A binder for this site has to cover a patch of nonpolar side chains, largely on helices, while accommodating the acids and lysines scattered around it. Burying hydrocarbon is generally favorable, but burying a charge without a partner is costly. The target is an RNA 2',3'-cyclic phosphodiesterase from Methanosarcinaceae, and the binder is a helical miniprotein of 63 residues.

Target sequence: MSRLFIAVDLPSSIRRELIDVLSLFEGFKLKIVSPELIHITLKFLGEVSDDMVPDIASSLDGIECMPFNANIKGVGVFSNLRSPRVVWLGAEGNFKKLHEEVETSLSKLRFDKDKREFAAHATLARIKFMPKEQMKGLLYVLDKLKDVDLGEIRVDKVLLKKSTLTPDGPVYETIHEVLLGQK

Starting binder: RRSLRDIAEELFEMARRIMRAASSGSSSDNKVISFFNSSEIAAFLRHLRAIMRKFNYDDAYDQ

Predicted structure:
């Protein structure tokens, strides 16, 4: 069994900017995602049999999407400002098309399409509990970051990743890469 | 667009305003300060000082 997901990685230039973004949250009770683990998830597959991996990789090779430029910008929260659970970094670009191609490519393997509306983002931090005296300060920082612009990236590939939980946290391994625009 | 350095400098200025208001009793900065109660101000100032240390290794800030 392998825990798999499909993602777009961020280049090192963005990851360096993320070190500074994350430092603006220092002191808040947040579970910060390490910069090297931050990515844009296109689809989570969950636990799958290792025997399925070659078929998943072959199906992903059928993705029909041209490479595109995207802007990495904006910080916000899920679910709402009264009870934030996730701090996210936004991404603007042709991610909806890419997500649809991923869903379509995997439908023949009985992976159901996600019925929820897709919104391209990278998770920066998770919140189990925010002390009430910290909430307004957190909201103030979030407001200052809401329109931050970390710049443009080129999205030219999609990765199949395996997640392994270790005592030191999750470790990701790229087990397949799909180059966009090869068809 | 605003750089991360610009955002950090704005947060540093907020910290200075809070500290000036506490020492002088001035109400000139009261709109932002009145948004917070006293425990929230203390927590936010602690947070702002942590950010200032992260972006500046010069101890002359806030001395």
């Amino acid at each position: 069994m392998s825990r798999l997901f499909i993602a777009v990685d961020l280049p090192s230039s963005i990851r360096r900017e993320l070190i500074d973004v994350l430092s603006l949250f220092e002191g808040f009770k947040l579970k910060i995602v390490s910069p090297e683990l931050i990515h844009i998830t296109l689809k989570f597959l969950g636990e799958v049999s290792d025997d399925m991996v070659p078929d998943i990789a072959s199906s992903l090779d059928g993705i029909e999407c041209m490479p595109f430029n995207a802007n990495i910008k904006g910080v916000g929260v899920f679910s709402n400002l009264r009870s934030p659970r996730v701090v996210w970094l936004g991404a603007e670009g042709n991610f909806k098309k890419l997500h649809e191609e991923v869903e379509t490519s995997l439908s023949k393997l009985r992976f159901d399409k996600d019925k929820r509306e897709f919104a391209a983002h990278a998770t920066l931090a998770r919140i189990k509990f925010m002390p009430k005296e910290q909430m307004k300060g957190l909201l103030y920082v979030l407001d200052k970051l809401k329109d931050v612009d970390l710049g443009e990236i080129r999205v030219d590939k999609v990765l199949l990743k395996k997640s392994t939980l270790t005592p030191d946290g999750p470790v990701y391994e790229t087990i397949h890469e799909v180059l966009l625009g090869q068809k | 667009r605003r750089s991360l350095r610009d955002i950090a400098e704005e947060l540093f200025e907020m910290a200075r305003r809070i500290m000036r208001a506490a020492s002088s009793g001035s109400s000139s900065d009261n709109k932002v300060i009145s948004f917070f109660n006293s425990s929230e101000i203390a927590a936010f100032l602690r947070h702002l000082r942590a950010i200032m240390r992260k972006f500046n290794y010069d101890d002359a800030y806030d001395q």

All structures and outcomes here come from computation, not from experiment. Each variant is built on and compared with the reference, the best design so far, which is initially the starting binder. Mutations are always in the binder.

## Variant 1: Leu4Arg and Ile7Leu

If Leu4Arg and Ile7Leu are introduced, binding is predicted to weaken greatly. In the reference, these first-helix residues pack on the target: Leu4 on Asp20, Val21 and Val148, and Ile7 on Lys144 and Val148. The variant has no reliable bound structure. A charge among the valines is a plausible cause, though the altered branching at position 7 may contribute.

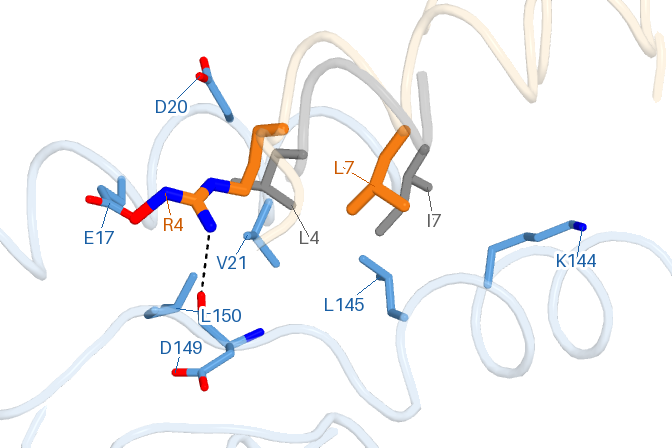
Leu4Arg and Ile7Leu near target Asp20, Val21 and Lys144, with old side chains in gray, new ones in orange and target residues in blue. Only one of the repeated predictions is pictured each time, with dashes for its possible hydrogen bonds; the text follows the consensus of the predictions, so the two can differ.

## Variant 2: Leu4Asp and Ile7Ser

Together, Leu4Asp and Ile7Ser are predicted to be highly detrimental. Again the model cannot place the binder with confidence. Aspartate would bring a like charge toward target Asp20, and serine offers little hydrocarbon to Val148, so either could be responsible.

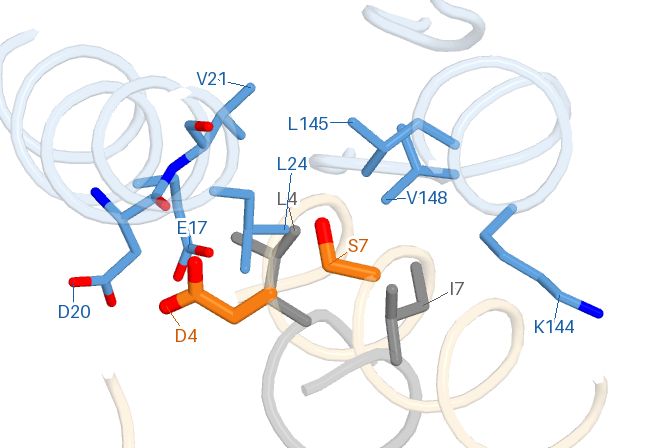
Leu4Asp and Ile7Ser overlaid on the reference pose, near target Asp20, Val21, Lys144 and Val148.

## Variant 3: Phe36Tyr and His47Arg

In the presence of Phe36Tyr and His47Arg, modelled binding appears sharply diminished. Phe36, in a binder loop, lies against target Lys136 and Gly137. His47, in the third helix, hydrogen-bonds to the target backbone at Leu24 and Glu26 and packs on Phe25, Phe28 and Val141. The variant's placement is too uncertain to show which change is disruptive.

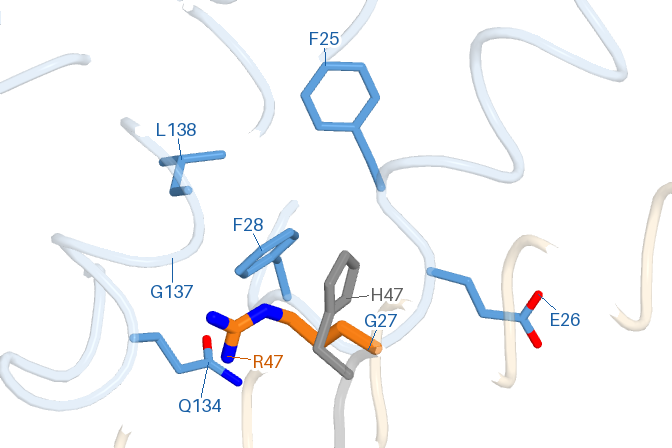
His47Arg overlaid on the reference pose, near target Phe25, Glu26 and Phe28.

## Variant 4: Ser39Thr

Predicted binding after Ser39Thr is essentially unchanged. Ser39, early in the third helix, only grazes target Glu133. Threonine, with its extra methyl group, packs against that residue, and binder His47 adds contact with target Glu26, but neither brings an evident benefit. Serine stays.

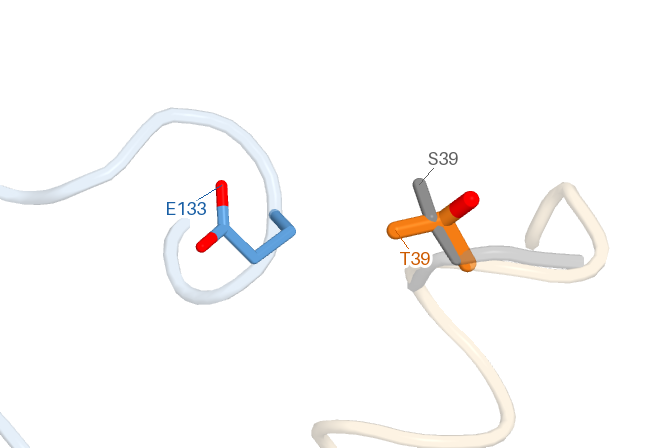
Ser39Thr beside target Glu133.

## Variant 5: Phe36Met

If Phe36Met is introduced, binding is expected to improve. Methionine keeps the packing on target Lys136 and gives up the ring's contact with Gly137. A flexible side chain may fit the lysine's hydrocarbon stem better, although the contacts alone do not explain the gain. This variant becomes the reference.

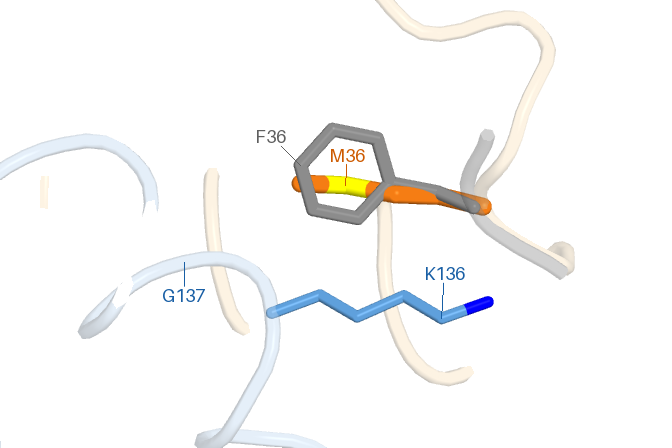
Phe36Met beside target Lys136 and Gly137.

## Variant 6: Phe55His

Applied to this binder, Phe55His is predicted to be detrimental. Phe55, late in the third helix, packs on target Asp20 and Leu24. Histidine loses this packing and hydrogen-bonds to target Ser23 instead. A polar bond that must compete with water is probably poor compensation for uncovering the leucine.

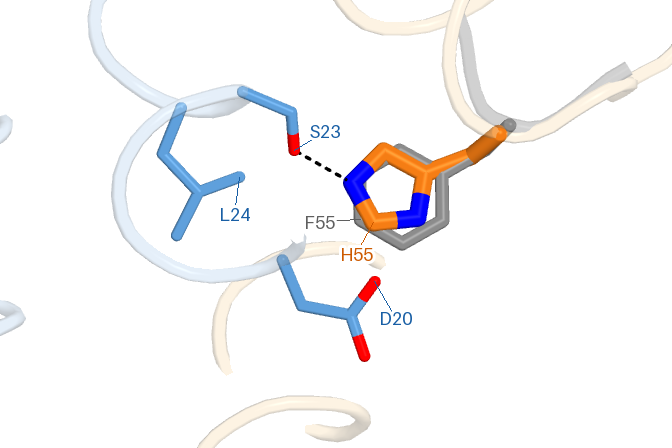
Phe55His near target Asp20, Ser23 and Leu24.

## Variant 7: Ser39Ala and Phe44Tyr

With Ser39Ala and Phe44Tyr, computed binding appears diminished. Alanine, like serine, hardly reaches target Glu133. Phe44, in the third helix, packs on target Gly137 and Tyr140, whereas tyrosine keeps only Tyr140. Other contacts shift too: binder Leu11 and Ala43 gain packing, while Ile7 leaves target Val148 and Phe55 leaves Asp20.

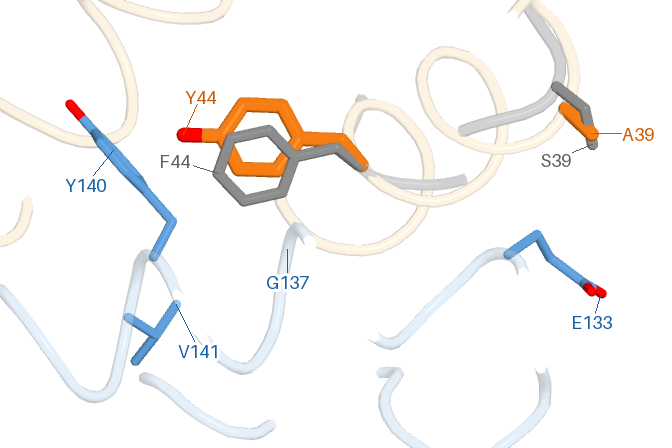
Ser39Ala and Phe44Tyr near target Glu133, Gly137 and Tyr140.

## Variant 8: Glu40His and Ala50Arg

Predicted binding after Glu40His and Ala50Arg is greatly reduced. Both positions lie in the third helix, where Glu40 packs on target Glu133 and forms a salt bridge with Lys136, and Ala50 rests against target Glu26. No dependable complex emerges. Histidine cannot replace the negative charge, and arginine may be too bulky, but their effects are not separated.

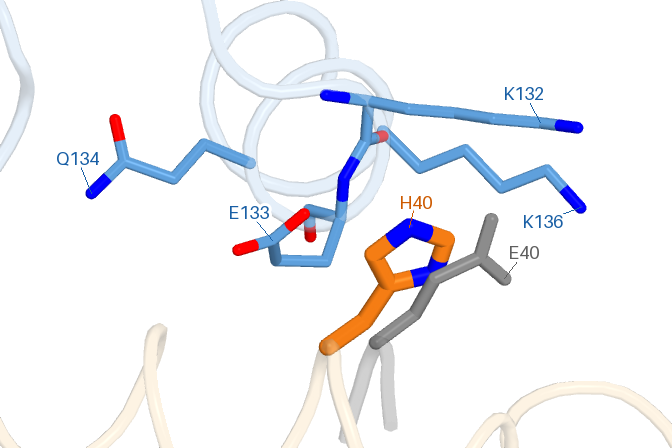
Glu40His overlaid on the reference pose, near target Glu133 and Lys136.

## Variant 9: Ser39Ala

If Ser39Ala is introduced alone, binding is predicted to stay about the same. Contact with target Glu133 remains marginal, and serine is retained. This points to Phe44Tyr as the liability in variant 7, perhaps because the added hydroxyl has no good place near target Gly137.

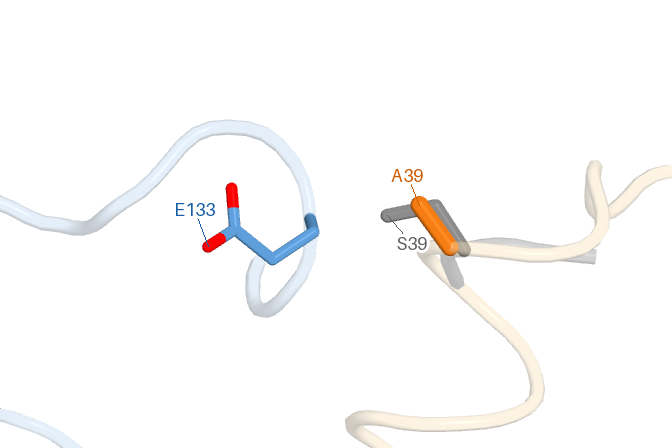
Ser39Ala beside target Glu133.

## Variant 10: Ile7Val and Phe35Ala

The pair Ile7Val and Phe35Ala is predicted to be beneficial. Valine preserves isoleucine's packing on target Lys144, Leu145 and Val148. In the second helix, Ala35 loses the ring's packing on target Lys136 but keeps the backbone hydrogen bond to it.

Binder Arg2 also gains a hydrogen bond to the target's Lys144 backbone and packs on Asp147 and Val148. The smaller side chains may let the binder settle differently, though neither can be credited alone. Both enter the reference.

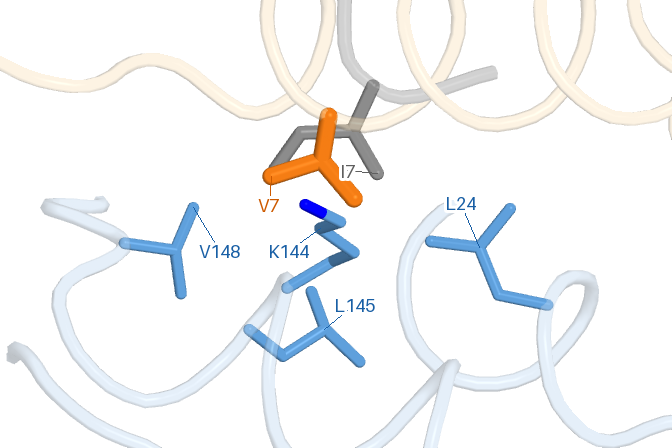
Ile7Val near target Lys144, Leu145 and Val148.

## Variant 11: Asp6Ala and Ile51Leu

In the presence of Asp6Ala and Ile51Leu, modelled binding appears unaffected. Position 6, in the first helix, has no persistent target contact either way. Leu51, in the third helix, covers target Leu24 as isoleucine does, and binder Leu11 picks up target Val141. Similar nonpolar bulk seems sufficient at position 51. Neither mutation is kept.

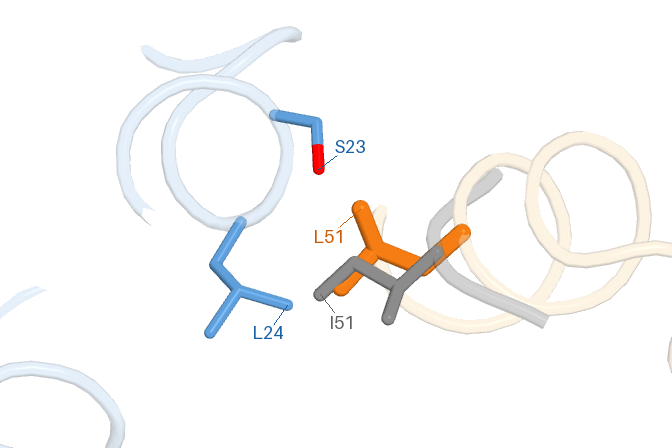
Ile51Leu near target Ser23 and Leu24.

## Variant 12: His47Arg

Predicted binding after His47Arg alone is severely reduced. In the current reference, His47 hydrogen-bonds to the target's Glu26 backbone and to Gln134, and packs on Gly27 and Phe28. With arginine, no trustworthy binding mode is found. The site probably suits a compact polar ring better than a long, charged chain, and this mutation could by itself account for variant 3.

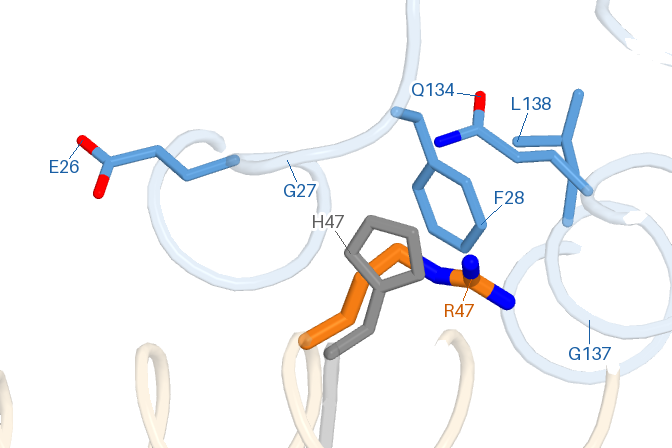
His47Arg overlaid on the reference pose, near target Glu26, Gly27, Phe28 and Gln134.

## Variant 13: Glu10Asp and Ala43Phe

If Glu10Asp and Ala43Phe are introduced, binding is expected to improve. In the first helix, the shorter Asp10 still touches target Lys144 but loses the salt bridge, and binder Leu4 slips off target Val148. In the third helix, Ala43 meets only target Glu133, whereas phenylalanine reaches Gly27, Phe28 and Gln134. The new aromatic packing is a plausible source of the gain, although it is not tested alone. Both mutations are carried forward.

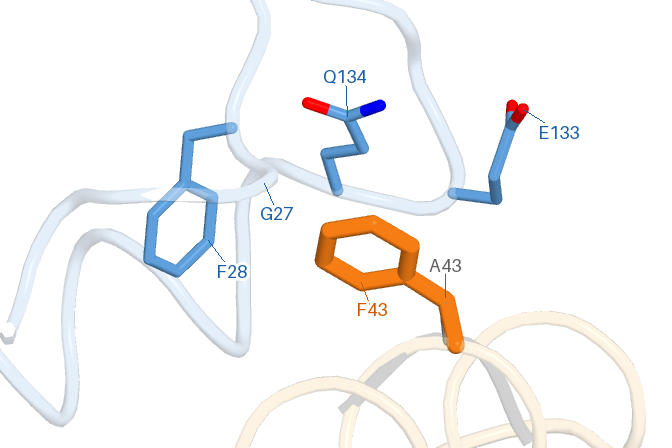
Ala43Phe near target Gly27, Phe28, Glu133 and Gln134.

## Variant 14: Ser38Arg and Ile51Ala

Applied together, Ser38Arg and Ile51Ala are predicted to be strongly detrimental. Position 38, in the third helix, stays clear of the target with either side chain. Ala51 only brushes target Ser23 and Leu24, leaving the leucine less covered than isoleucine does. Binder Leu4 regains target Val148 as Arg2 loses it.

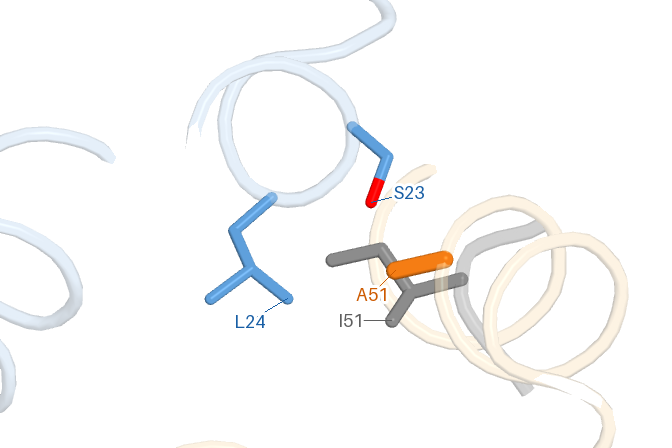
Ile51Ala near target Ser23 and Leu24.

## Variant 15: Met14Gln and Phe43Trp

With Met14Gln and Phe43Trp, computed binding appears much diminished. Both keep their target partners: Tyr140 for position 14, in the first helix, and Gly27, Phe28 and Gln134 for position 43. Despite some new packing elsewhere, binder Ala35 loses its hydrogen bond to target Lys136 and Arg2 leaves Val148. The larger ring may displace the binder, or the polar amide may suit Tyr140 poorly.

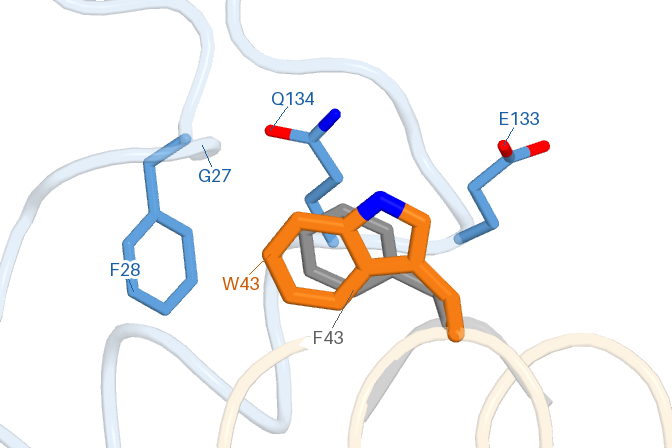
Phe43Trp near target Gly27, Phe28 and Gln134.

## Variant 16: Ile51Ala

Predicted binding after Ile51Ala alone is greatly reduced. Alanine still contacts target Leu24 here, but distant contacts loosen: binder Arg2 leaves target Asp147 and Val148, and Asp10 leaves Lys144. Gains by binder Leu4 and His47 do not compensate. Since leucine is tolerated, bulk at position 51 probably helps seat the whole binder, and its removal is enough to explain variant 14.

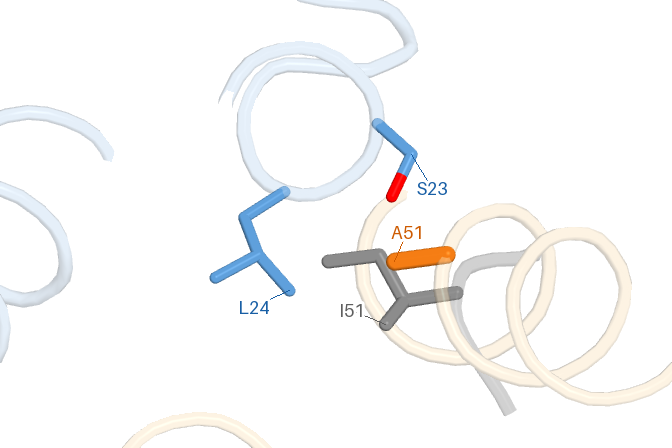
Ile51Ala beside target Ser23 and Leu24.

## Variant 17: Arg2Asn and Phe55Tyr

If Arg2Asn and Phe55Tyr are introduced, binding is predicted to weaken. In the N-terminal loop, Asn2 keeps the packing on target Asp147 and the backbone pairing with Asp149, but loses arginine's hydrogen bond to Lys144 and its contact with Val148. Tyr55 makes only glancing contact with target Asp20 and Leu24, and binder Leu4 replaces Val7 against target Val148. Both mutated positions lose contact, so either may be responsible.

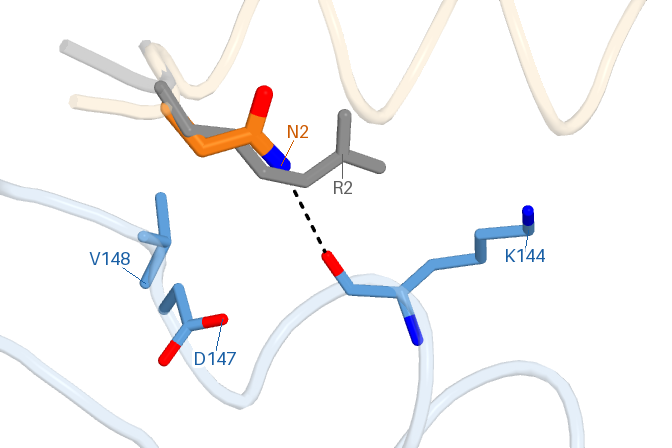
Arg2Asn near target Lys144, Asp147 and Val148.

## Variant 18: Ser24Thr

Applied to this binder, Ser24Thr is predicted to be neutral. Neither serine nor threonine at this first-helix position makes lasting contact with the target, which probably explains the indifference. The reference stands.

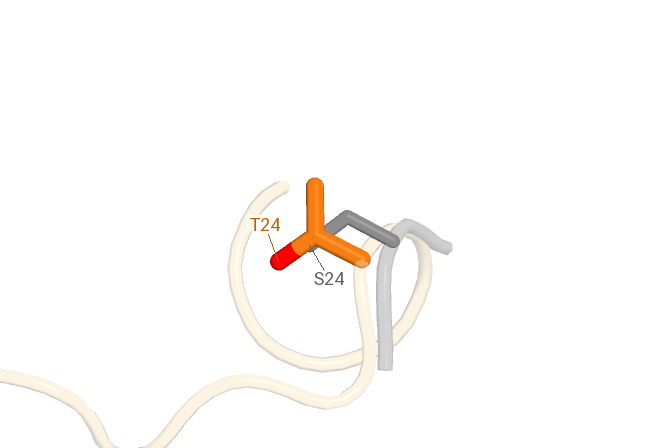
Ser24Thr, with no target residue close enough to be drawn.

## The resulting binder

The best design is variant 13, which carries Ile7Val, Glu10Asp, Phe35Ala, Phe36Met and Ala43Phe. It is predicted to bind far better than the starting binder, with a confidently modelled interface.

Final binder: RRSLRDVAEDLFEMARRIMRAASSGSSSDNKVISAMNSSEIAFFLRHLRAIMRKFNYDDAYDQ

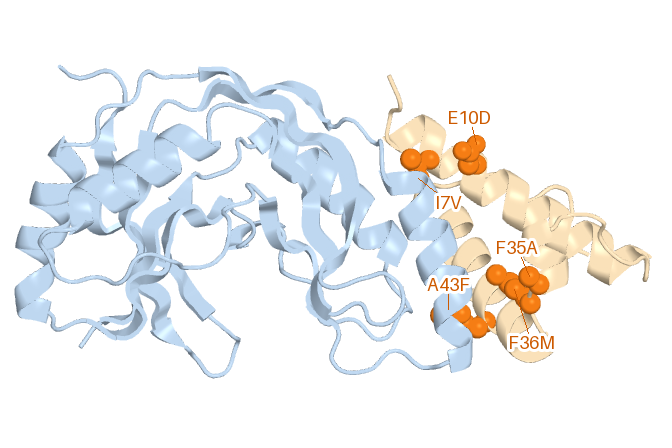
The final complex, with the target in pale blue, the binder in pale orange and side chains that differ from the start as orange spheres.

The predictions favor well-fitted nonpolar side chains along the binder's first and third helices. Leu4 and Val7 cover target Val21, Leu145 and Val148, while Leu11, Met14 and Phe44 gather around target Tyr140. Target Leu24 calls for isoleucine or leucine at position 51 and phenylalanine at 55. The best design also sets Phe43 against target Gly27 and Phe28, and a flexible Met36 against Lys136.

Among polar contacts, the clearest preference is for His47, bonded to the target backbone. The favored design also keeps Glu40 paired with target Lys136, and Arg2 reaching the Lys144 backbone. The salt bridge at position 10 and the ring at 35 appear dispensable, and positions 6, 24 and 39 tolerate the small changes tried.

The predictions argue against arginine at 47, alanine at 51, histidine at 55 and probably tyrosine at 44. On evidence from paired mutations only, they also discourage a charge at 4, serine at 7, glutamine at 14, tryptophan at 43, tyrosine at 55, arginine at 50, and giving up Arg2 or Glu40.